# Side-chain substitutions in a minibinder against a cupin protein

Target, a cupin type-2 domain-containing protein from Alphaproteobacteria: MRIMRFEDARSYDAADHFGMHGLRLFPPVGEEPQGGALICGVSHFLPGGGAQMKASPRVRFYFLLSGEITIGTNGSADILKKNDSCMIPPGEQRSILNHTNDVATMLVVIAEE

Starting binder, 71 residues: MPTADELLEELSKDEEFELVIQKQGDTWNILVYSKVPGKFKRRIEYLRDDYDLYWKKINPRLWYFRIKRRQ

Co-folded model of the target and the binder:
Amino acid sequence: MRIMRFEDARSYDAADHFGMHGLRLFPPVGEEPQGGALICGVSHFLPGGGAQMKASPRVRFYFLLSGEITIGTNGSADILKKNDSCMIPPGEQRSILNHTNDVATMLVVIAEE
Amino acid sequence: MPTADELLEELSKDEEFELVIQKQGDTWNILVYSKVPGKFKRRIEYLRDDYDLYWKKINPRLWYFRIKRRQ
Repeated sequence: MRIMRFEDARSYDAADHFGMHGLRLFPPVGEEPQGGALICGVSHFLPGGGAQMKASPRVRFYFLLSGEITIGTNGSADILKKNDSCMIPPGEQRSILNHTNDVATMLVVIAEE
Repeated sequence: MPTADELLEELSKDEEFELVIQKQGDTWNILVYSKVPGKFKRRIEYLRDDYDLYWKKINPRLWYFRIKRRQ
């Protein structure tokens, strides 16, 4: 069993994100992901922050811990509120926008195949 | 005294702080990742003369600040 204390989580860079600070939970910064593992992080989005419309070969799971956030997909958009979640299948494009005037906090889990 | 823009540019060069800054109109929203985020708070305190300042601690190393020019 491994525990990540929130105060020990280190920042990581995420391409194609703006106005966002990412904290890596697992694997910890400096360790390589292994096949079959989860990549877990907590993203904090400033007002107007988000991510460009982009696809991934991996499934993405989002869970909103605090605030509200708009998730766009091909042809649609929806708002996640506190305790809402969404699953984005491989190959599906998504965008992210914090449309509010407060920080939005989101758990991000990516399945490493 | 430097403006908010000038001060934040200076603070972005300080290795003690990792900053994410998003400006929308007259409002600056800032995430500060640092071993010493309270030092950032002290460095911006003089802006209270012309700006409304708000902050909260997200965790010991990650603080959120909002700086808004008064109308």

The site combined the target's hydrophobic F6, L23, L46, P47 and V103 with its histidines H21 and H44 and several loops offering hydrogen bonds. The binder faced it with four strands. Below, target residues are always labelled as such, and all others belong to the binder.

All structures and binding effects were computed, not measured. Each variant was built on and compared with the current lead, initially the starting binder.

## 1. L62R and R66F

With L62R and R66F, both in strand 4, predicted affinity decreased sharply. L62 had rested against target H21, L23 and H44, whereas R66 only grazed the target. The variant could not be placed reliably. Burying a charge at position 62 was a plausible cost, although the substitutions were not separated.

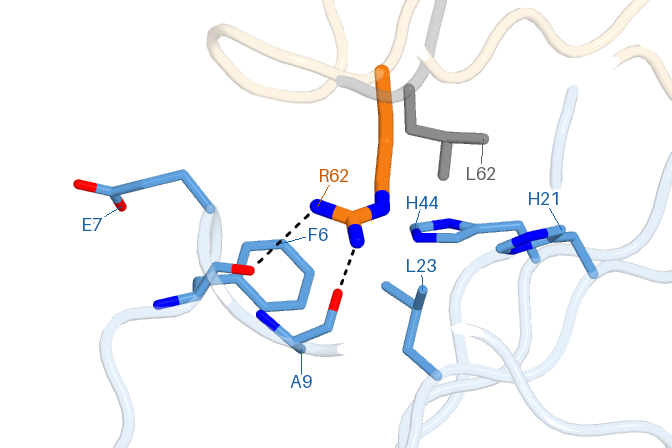
L62R near target H21, L23 and H44, with the old side chain gray, the new one orange and target residues blue. The close-ups each come from a single predicted structure, whose polar contacts are dashed; some don't hold up in repeat predictions, and the text doesn't count them.

## 2. L31Q and Y33H

L31Q and Y33H in strand 2 sent computed binding far down. L31 had contacted target H21, H44 and L46, and Y33 had covered target R10, S11, H21 and L23. No dependable complex emerged, perhaps because a polar amide and a smaller ring could not replace that packing.

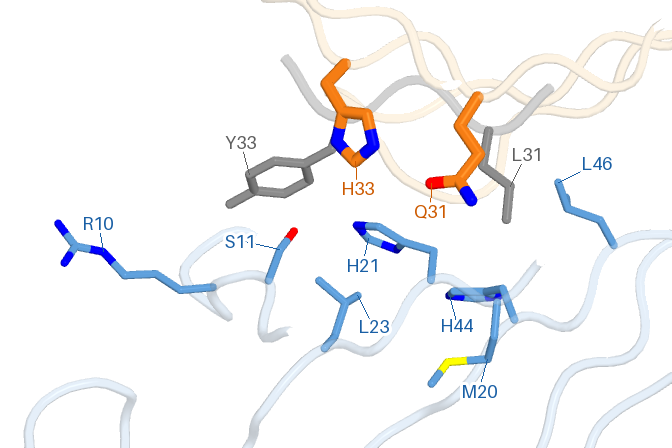
L31Q and Y33H beside target S11, H21, L23, H44 and L46.

## 3. L31Y and Y64E

Pairing L31Y with Y64E greatly decreased predicted affinity. The pair enlarged a central side chain and put a charge in strand 4, where Y64 had met the nonpolar target L46 and V103. Either could have hurt, but the new geometry was too uncertain to tell.

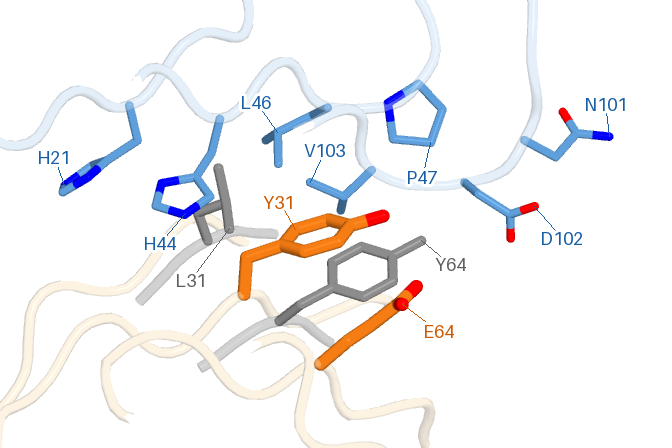
L31Y and Y64E with target H21, H44, L46 and V103.

## 4. V20W

Computed binding went down steeply with V20W. This strand 1 valine had nestled against target G19, M20 and L46. No convincing arrangement was found for tryptophan, suggesting that its indole was too large for the space.

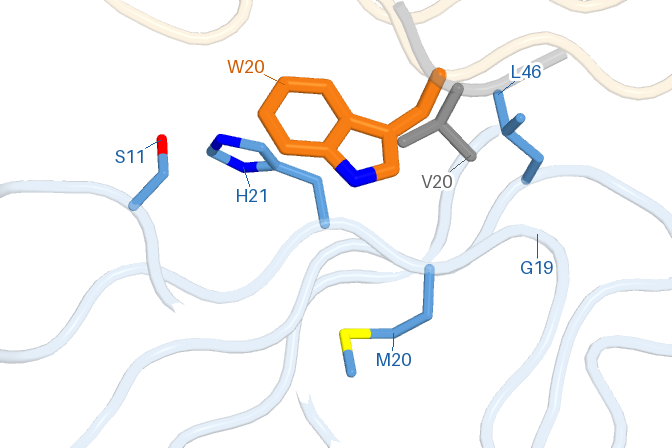
V20W facing target G19, M20 and L46.

## 5. E18Q and Y64M

E18Q with Y64M left predicted affinity about the same. In strand 1, glutamine gave up the hydrogen bond from E18 to target S11, while methionine kept contact with target V103 but not target L46. The lost interactions seemed dispensable here, unless opposing effects cancelled. Neither substitution was kept.

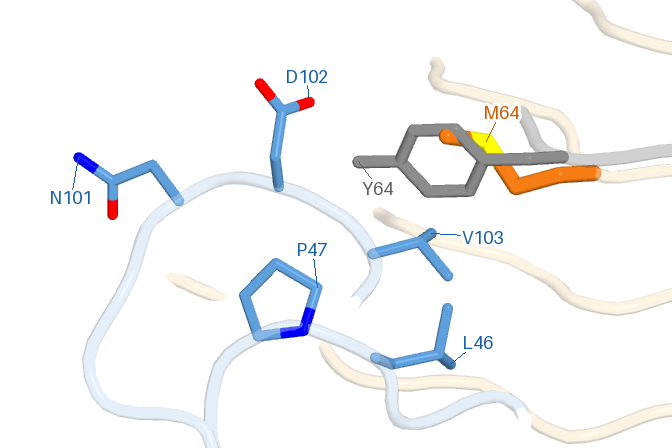
Y64M near target L46 and V103.

## 6. V20W and N29R

Combining V20W with N29R produced a large decrease in predicted affinity. N29 in strand 2 had lain against target L46 and P47, and the new contacts could not be assigned. Since V20W alone had behaved similarly, the arginine's own effect remained unknown.

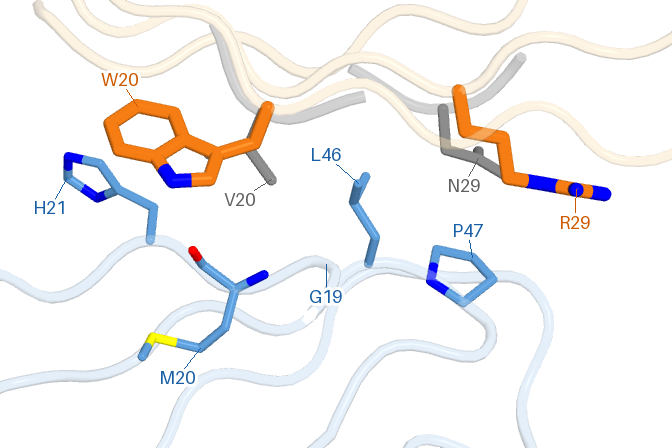
V20W and N29R with target G19, M20, L46 and P47.

## 7. K56L and I58N

After K56L and I58N in strand 3, computed binding went down. Neither residue at position 56 engaged the target consistently. I58 had packed against target F6 and H44, which asparagine only brushed, and Q22 lost its hydrogen bond to the backbone of target G48. Reduced hydrophobic packing at position 58 was the likelier cause.

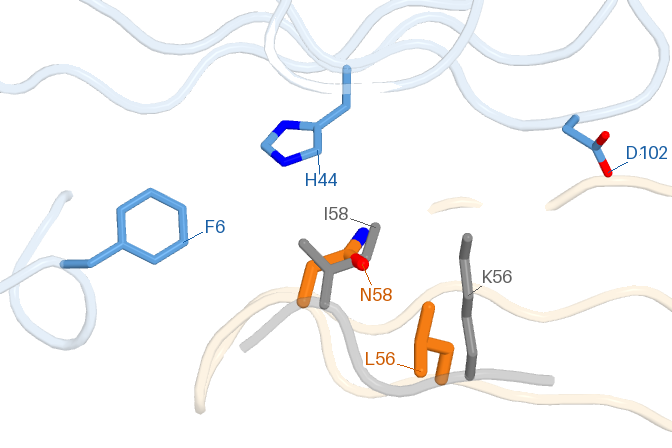
I58N and K56L with target F6, H44 and D102.

## 8. L31H

Predicted affinity was essentially unchanged by L31H. Like leucine, histidine contacted target H21, H44 and L46, although the E18 bond to target S11 and the V20 contact with target M20 disappeared. A compact ring apparently fitted despite its polarity. The current lead retained leucine.

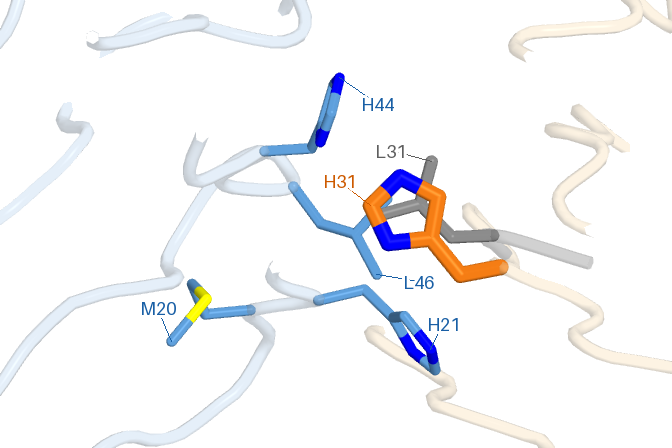
L31H among target H21, H44 and L46.

## 9. R61D and L62R

R61D together with L62R decreased predicted affinity. The loop substitution R61D removed a positive charge near target R10, in principle relieving repulsion. However, R62 kept only target L23, losing leucine's contacts with target H21 and H44, and packing shifted elsewhere. Those losses may have outweighed any electrostatic benefit.

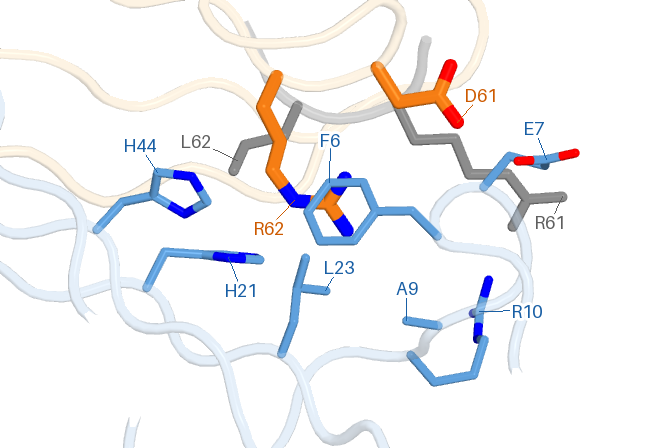
L62R and R61D near target E7, R10, H21, L23 and H44.

## 10. I21V and K56M

With I21V and K56M, computed binding held roughly steady. Both isoleucine and valine in strand 1 merely skimmed target L46, and position 56 still had no lasting partner. These peripheral substitutions were not carried forward.

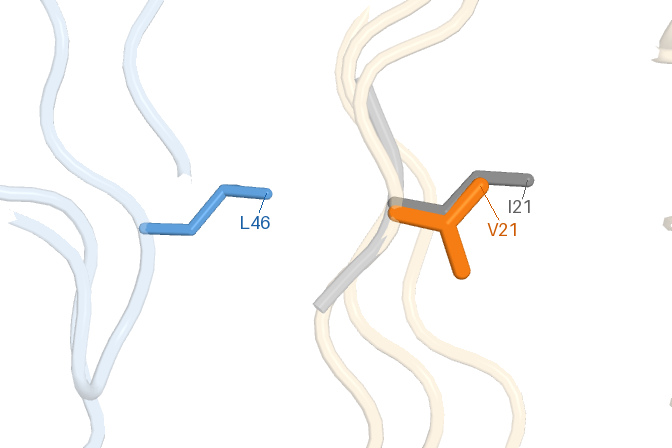
I21V beside target L46.

## 11. L31Y

On its own, L31Y decreased predicted affinity severely. No reliable complex remained to inspect. Since histidine had been tolerated against target H21, H44 and L46, tyrosine's greater size was a likelier problem than its aromaticity.

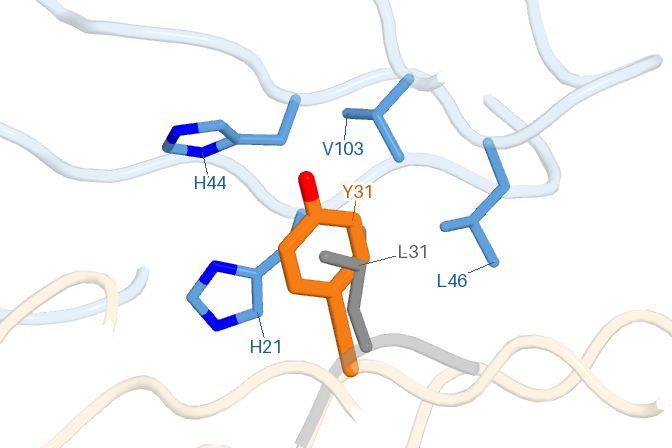
L31Y with target H21, H44, L46 and V103.

## 12. Y64L

Computed binding went up with Y64L, and this variant became the current lead. Tyrosine had touched target L46 and V103, whereas leucine touched only the latter. An aliphatic side chain may have suited that valine, but the contacts alone did not explain the gain.

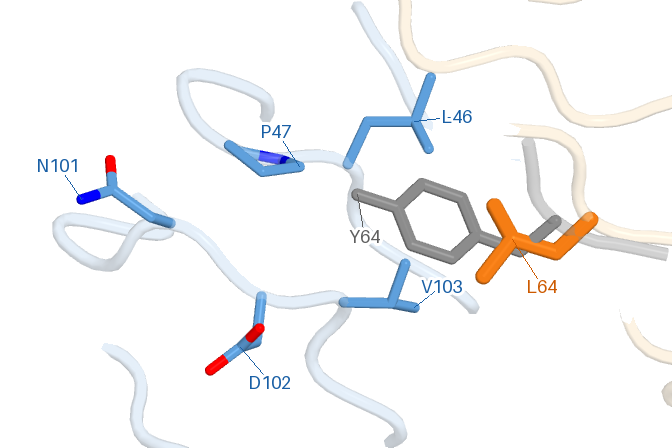
Y64L near target L46, P47 and V103.

## 13. Y33M

Y33M brought a large decrease in predicted affinity. In the current lead, Y33 lay across target R10, S11, H21 and L23 and hydrogen-bonded to the backbone of target S11. Methionine retained only target H21, while I58 and N59 lost interactions with target F6. Position 33 appeared to need reach and a hydrogen-bond donor.

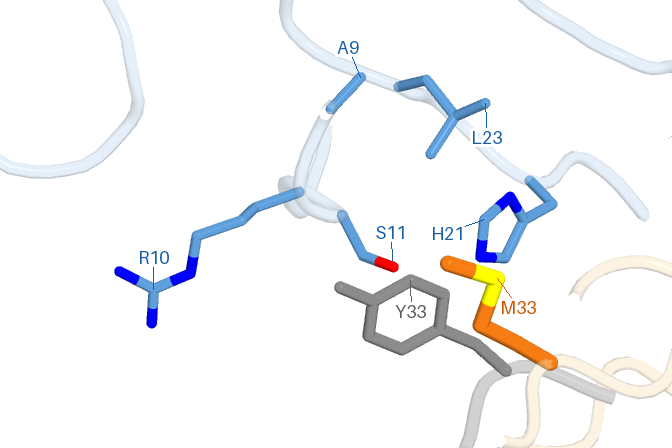
Y33M facing target R10, S11, H21 and L23.

## 14. N59R

Predicted affinity decreased with N59R in strand 3. Arginine still leaned on target F6 but lost asparagine's hydrogen bond to that residue's backbone. Y33 also switched its backbone bond from target S11 to target A9. A long, positive side chain may have fitted this edge poorly.

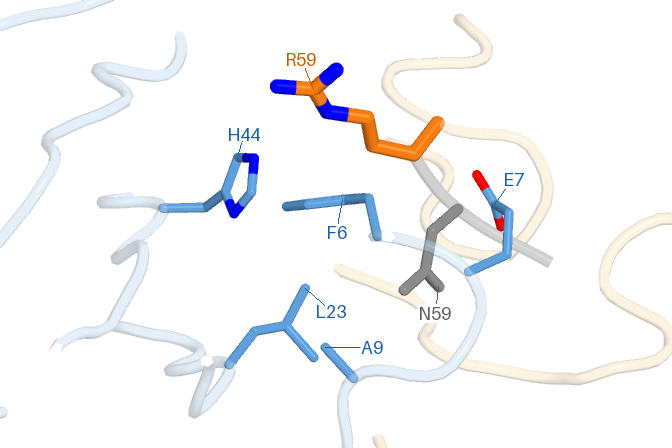
N59R beside target F6, E7 and A9.

## 15. V20E and R66K

When V20E accompanied R66K, computed binding went far down. Lysine preserved arginine's hydrogen bond to the backbone of target N101. Glutamate kept valine's contacts, reached target L46 and bonded to the backbone of target G19, while K56 gained a salt bridge to target D102. Against this, N29, L31 and Y33 lost some packing. Stripping water from a carboxylate at position 20 may have cost more than the new bonds repaid.

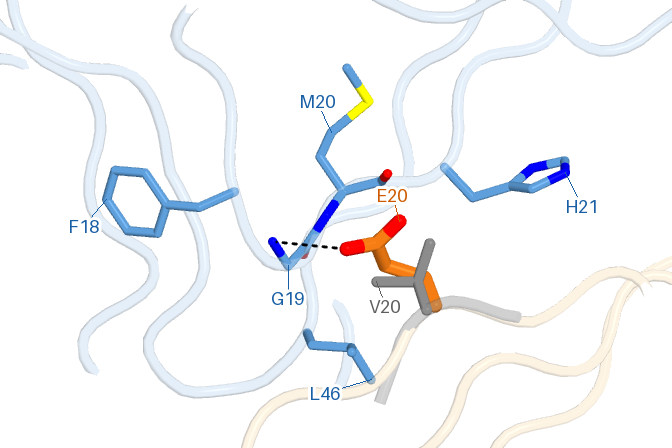
V20E against target G19, M20 and L46.

## 16. E18L and L31F

E18L plus L31F strongly decreased predicted affinity, and the binder's placement became uncertain. L18 could not reproduce glutamate's hydrogen bond to target S11. Phenylalanine probably crowded target H21, H44 and L46, as inferred for tyrosine, although it was not tested alone.

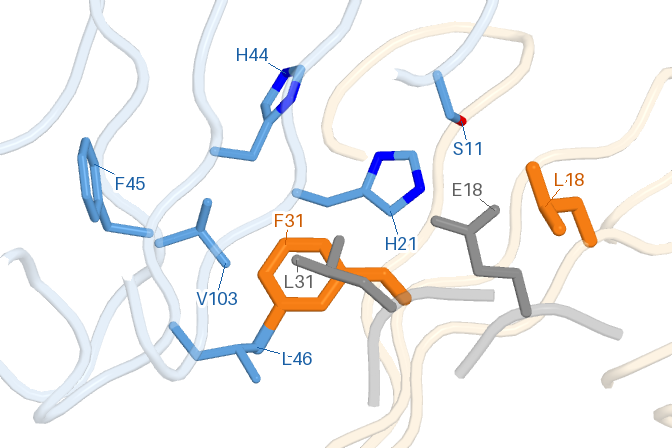
L31F and E18L with target S11, H21, H44 and L46.

## 17. Q22N and N59D

With Q22N and N59D, predicted affinity increased, and both entered the current lead. The shorter amide in strand 1 moved its backbone hydrogen bond from target G48 to target P47, staying against target L46 but leaving target G19. D59 kept contact with target F6 without the former backbone bond, so that bond was evidently not essential. Neither substitution could be credited separately.

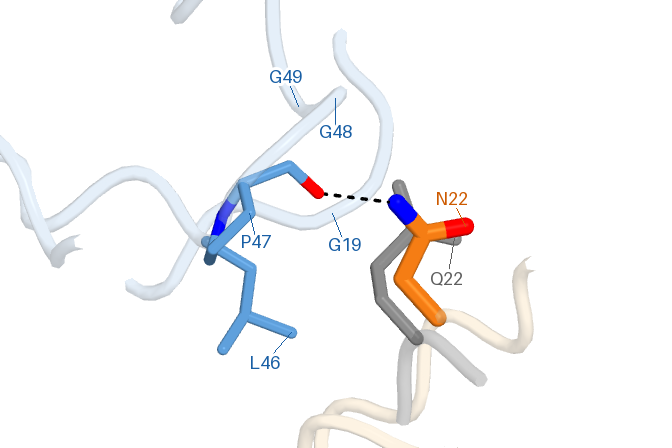
Q22N near target G19, L46, P47 and G48.

## 18. Y33R and L64Y

Y33R and the reversion L64Y sent computed binding up, and both were kept. Y33 had bonded to the backbone of target A9. Arginine bonded to the backbone of target F6, E7 and A9 while preserving packing against target H21 and L23, consistent with a long side chain whose tip donates to several carbonyls. Y64 kept leucine's contact with target V103 and added target L46 and P47. Because leucine had earlier been preferred at position 64, arginine plausibly contributed, but no variant isolated it.

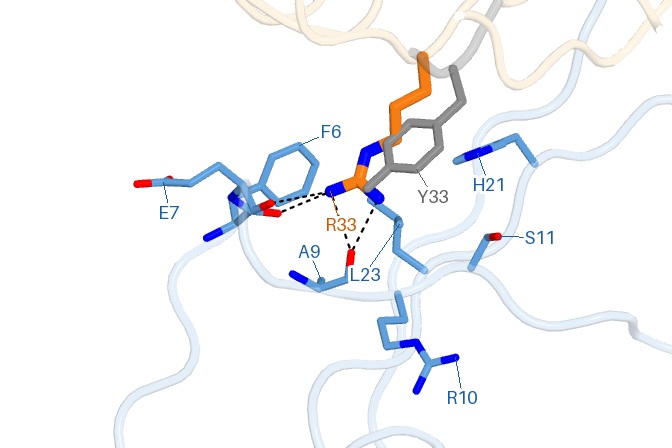
Y33R with target F6, E7, A9, H21 and L23.

## 19. E18V and V20N

Predicted affinity decreased greatly with E18V and V20N. E18 had hydrogen-bonded to target S11 and H21, whereas V18 found no stable partner. N20 exchanged valine's packing against target G19, M20, H21 and L46 for a hydrogen bond to target H21. R33 also lost its bonds to target F6 and A9. The new polar contact apparently could not offset these losses.

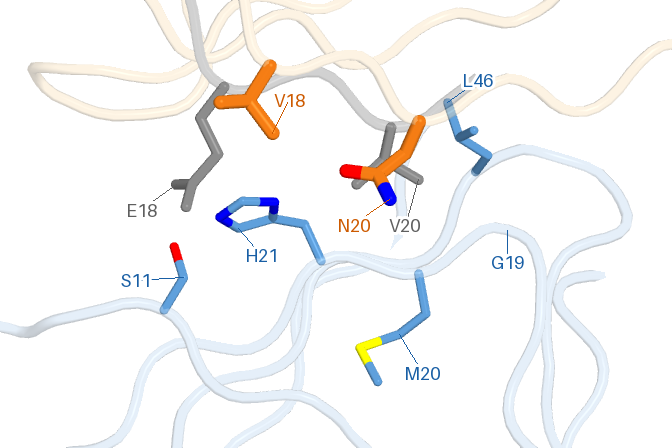
V20N and E18V near target S11, G19, M20, H21 and L46.

## The resulting design

Variant 18 was the best overall: MPTADELLEELSKDEEFELVINKQGDTWNILVRSKVPGKFKRRIEYLRDDYDLYWKKIDPRLWYFRIKRRQ

It differed from the start by Q22N, Y33R and N59D. Its predicted affinity was far higher, and its interface was modelled with confidence.

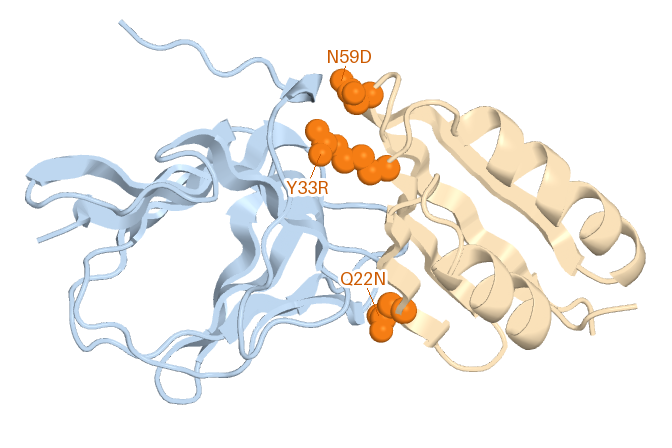
The whole complex, with the target pale blue, the binder pale orange and the Q22N, Y33R and N59D side chains as orange spheres.

## What this target wants from a binder

The predictions favored a core of compact, mostly nonpolar side chains: valine at position 20 against target G19, M20 and L46, leucine or histidine at 31 against target H44 and L46, and I58 and L62 beside target H44. Position 64 accommodated leucine or tyrosine against target V103.

Around that core, they favored hydrogen bonds to the target backbone, from R33 to target F6, E7 and A9 and from N22 to target P47. These residues arrived alongside Y64 and D59, respectively. The final rim also paired E18 with target S11 and H21, K56 with target D102, and R66 with target N101, although their individual value was not established.

The predictions disfavored tryptophan at 20, tyrosine at 31, methionine at 33 and arginine at 59. Paired substitutions also argued, less directly, against phenylalanine at 31 and against polar or charged replacements at 20, 58 and 62, even when these added a hydrogen bond.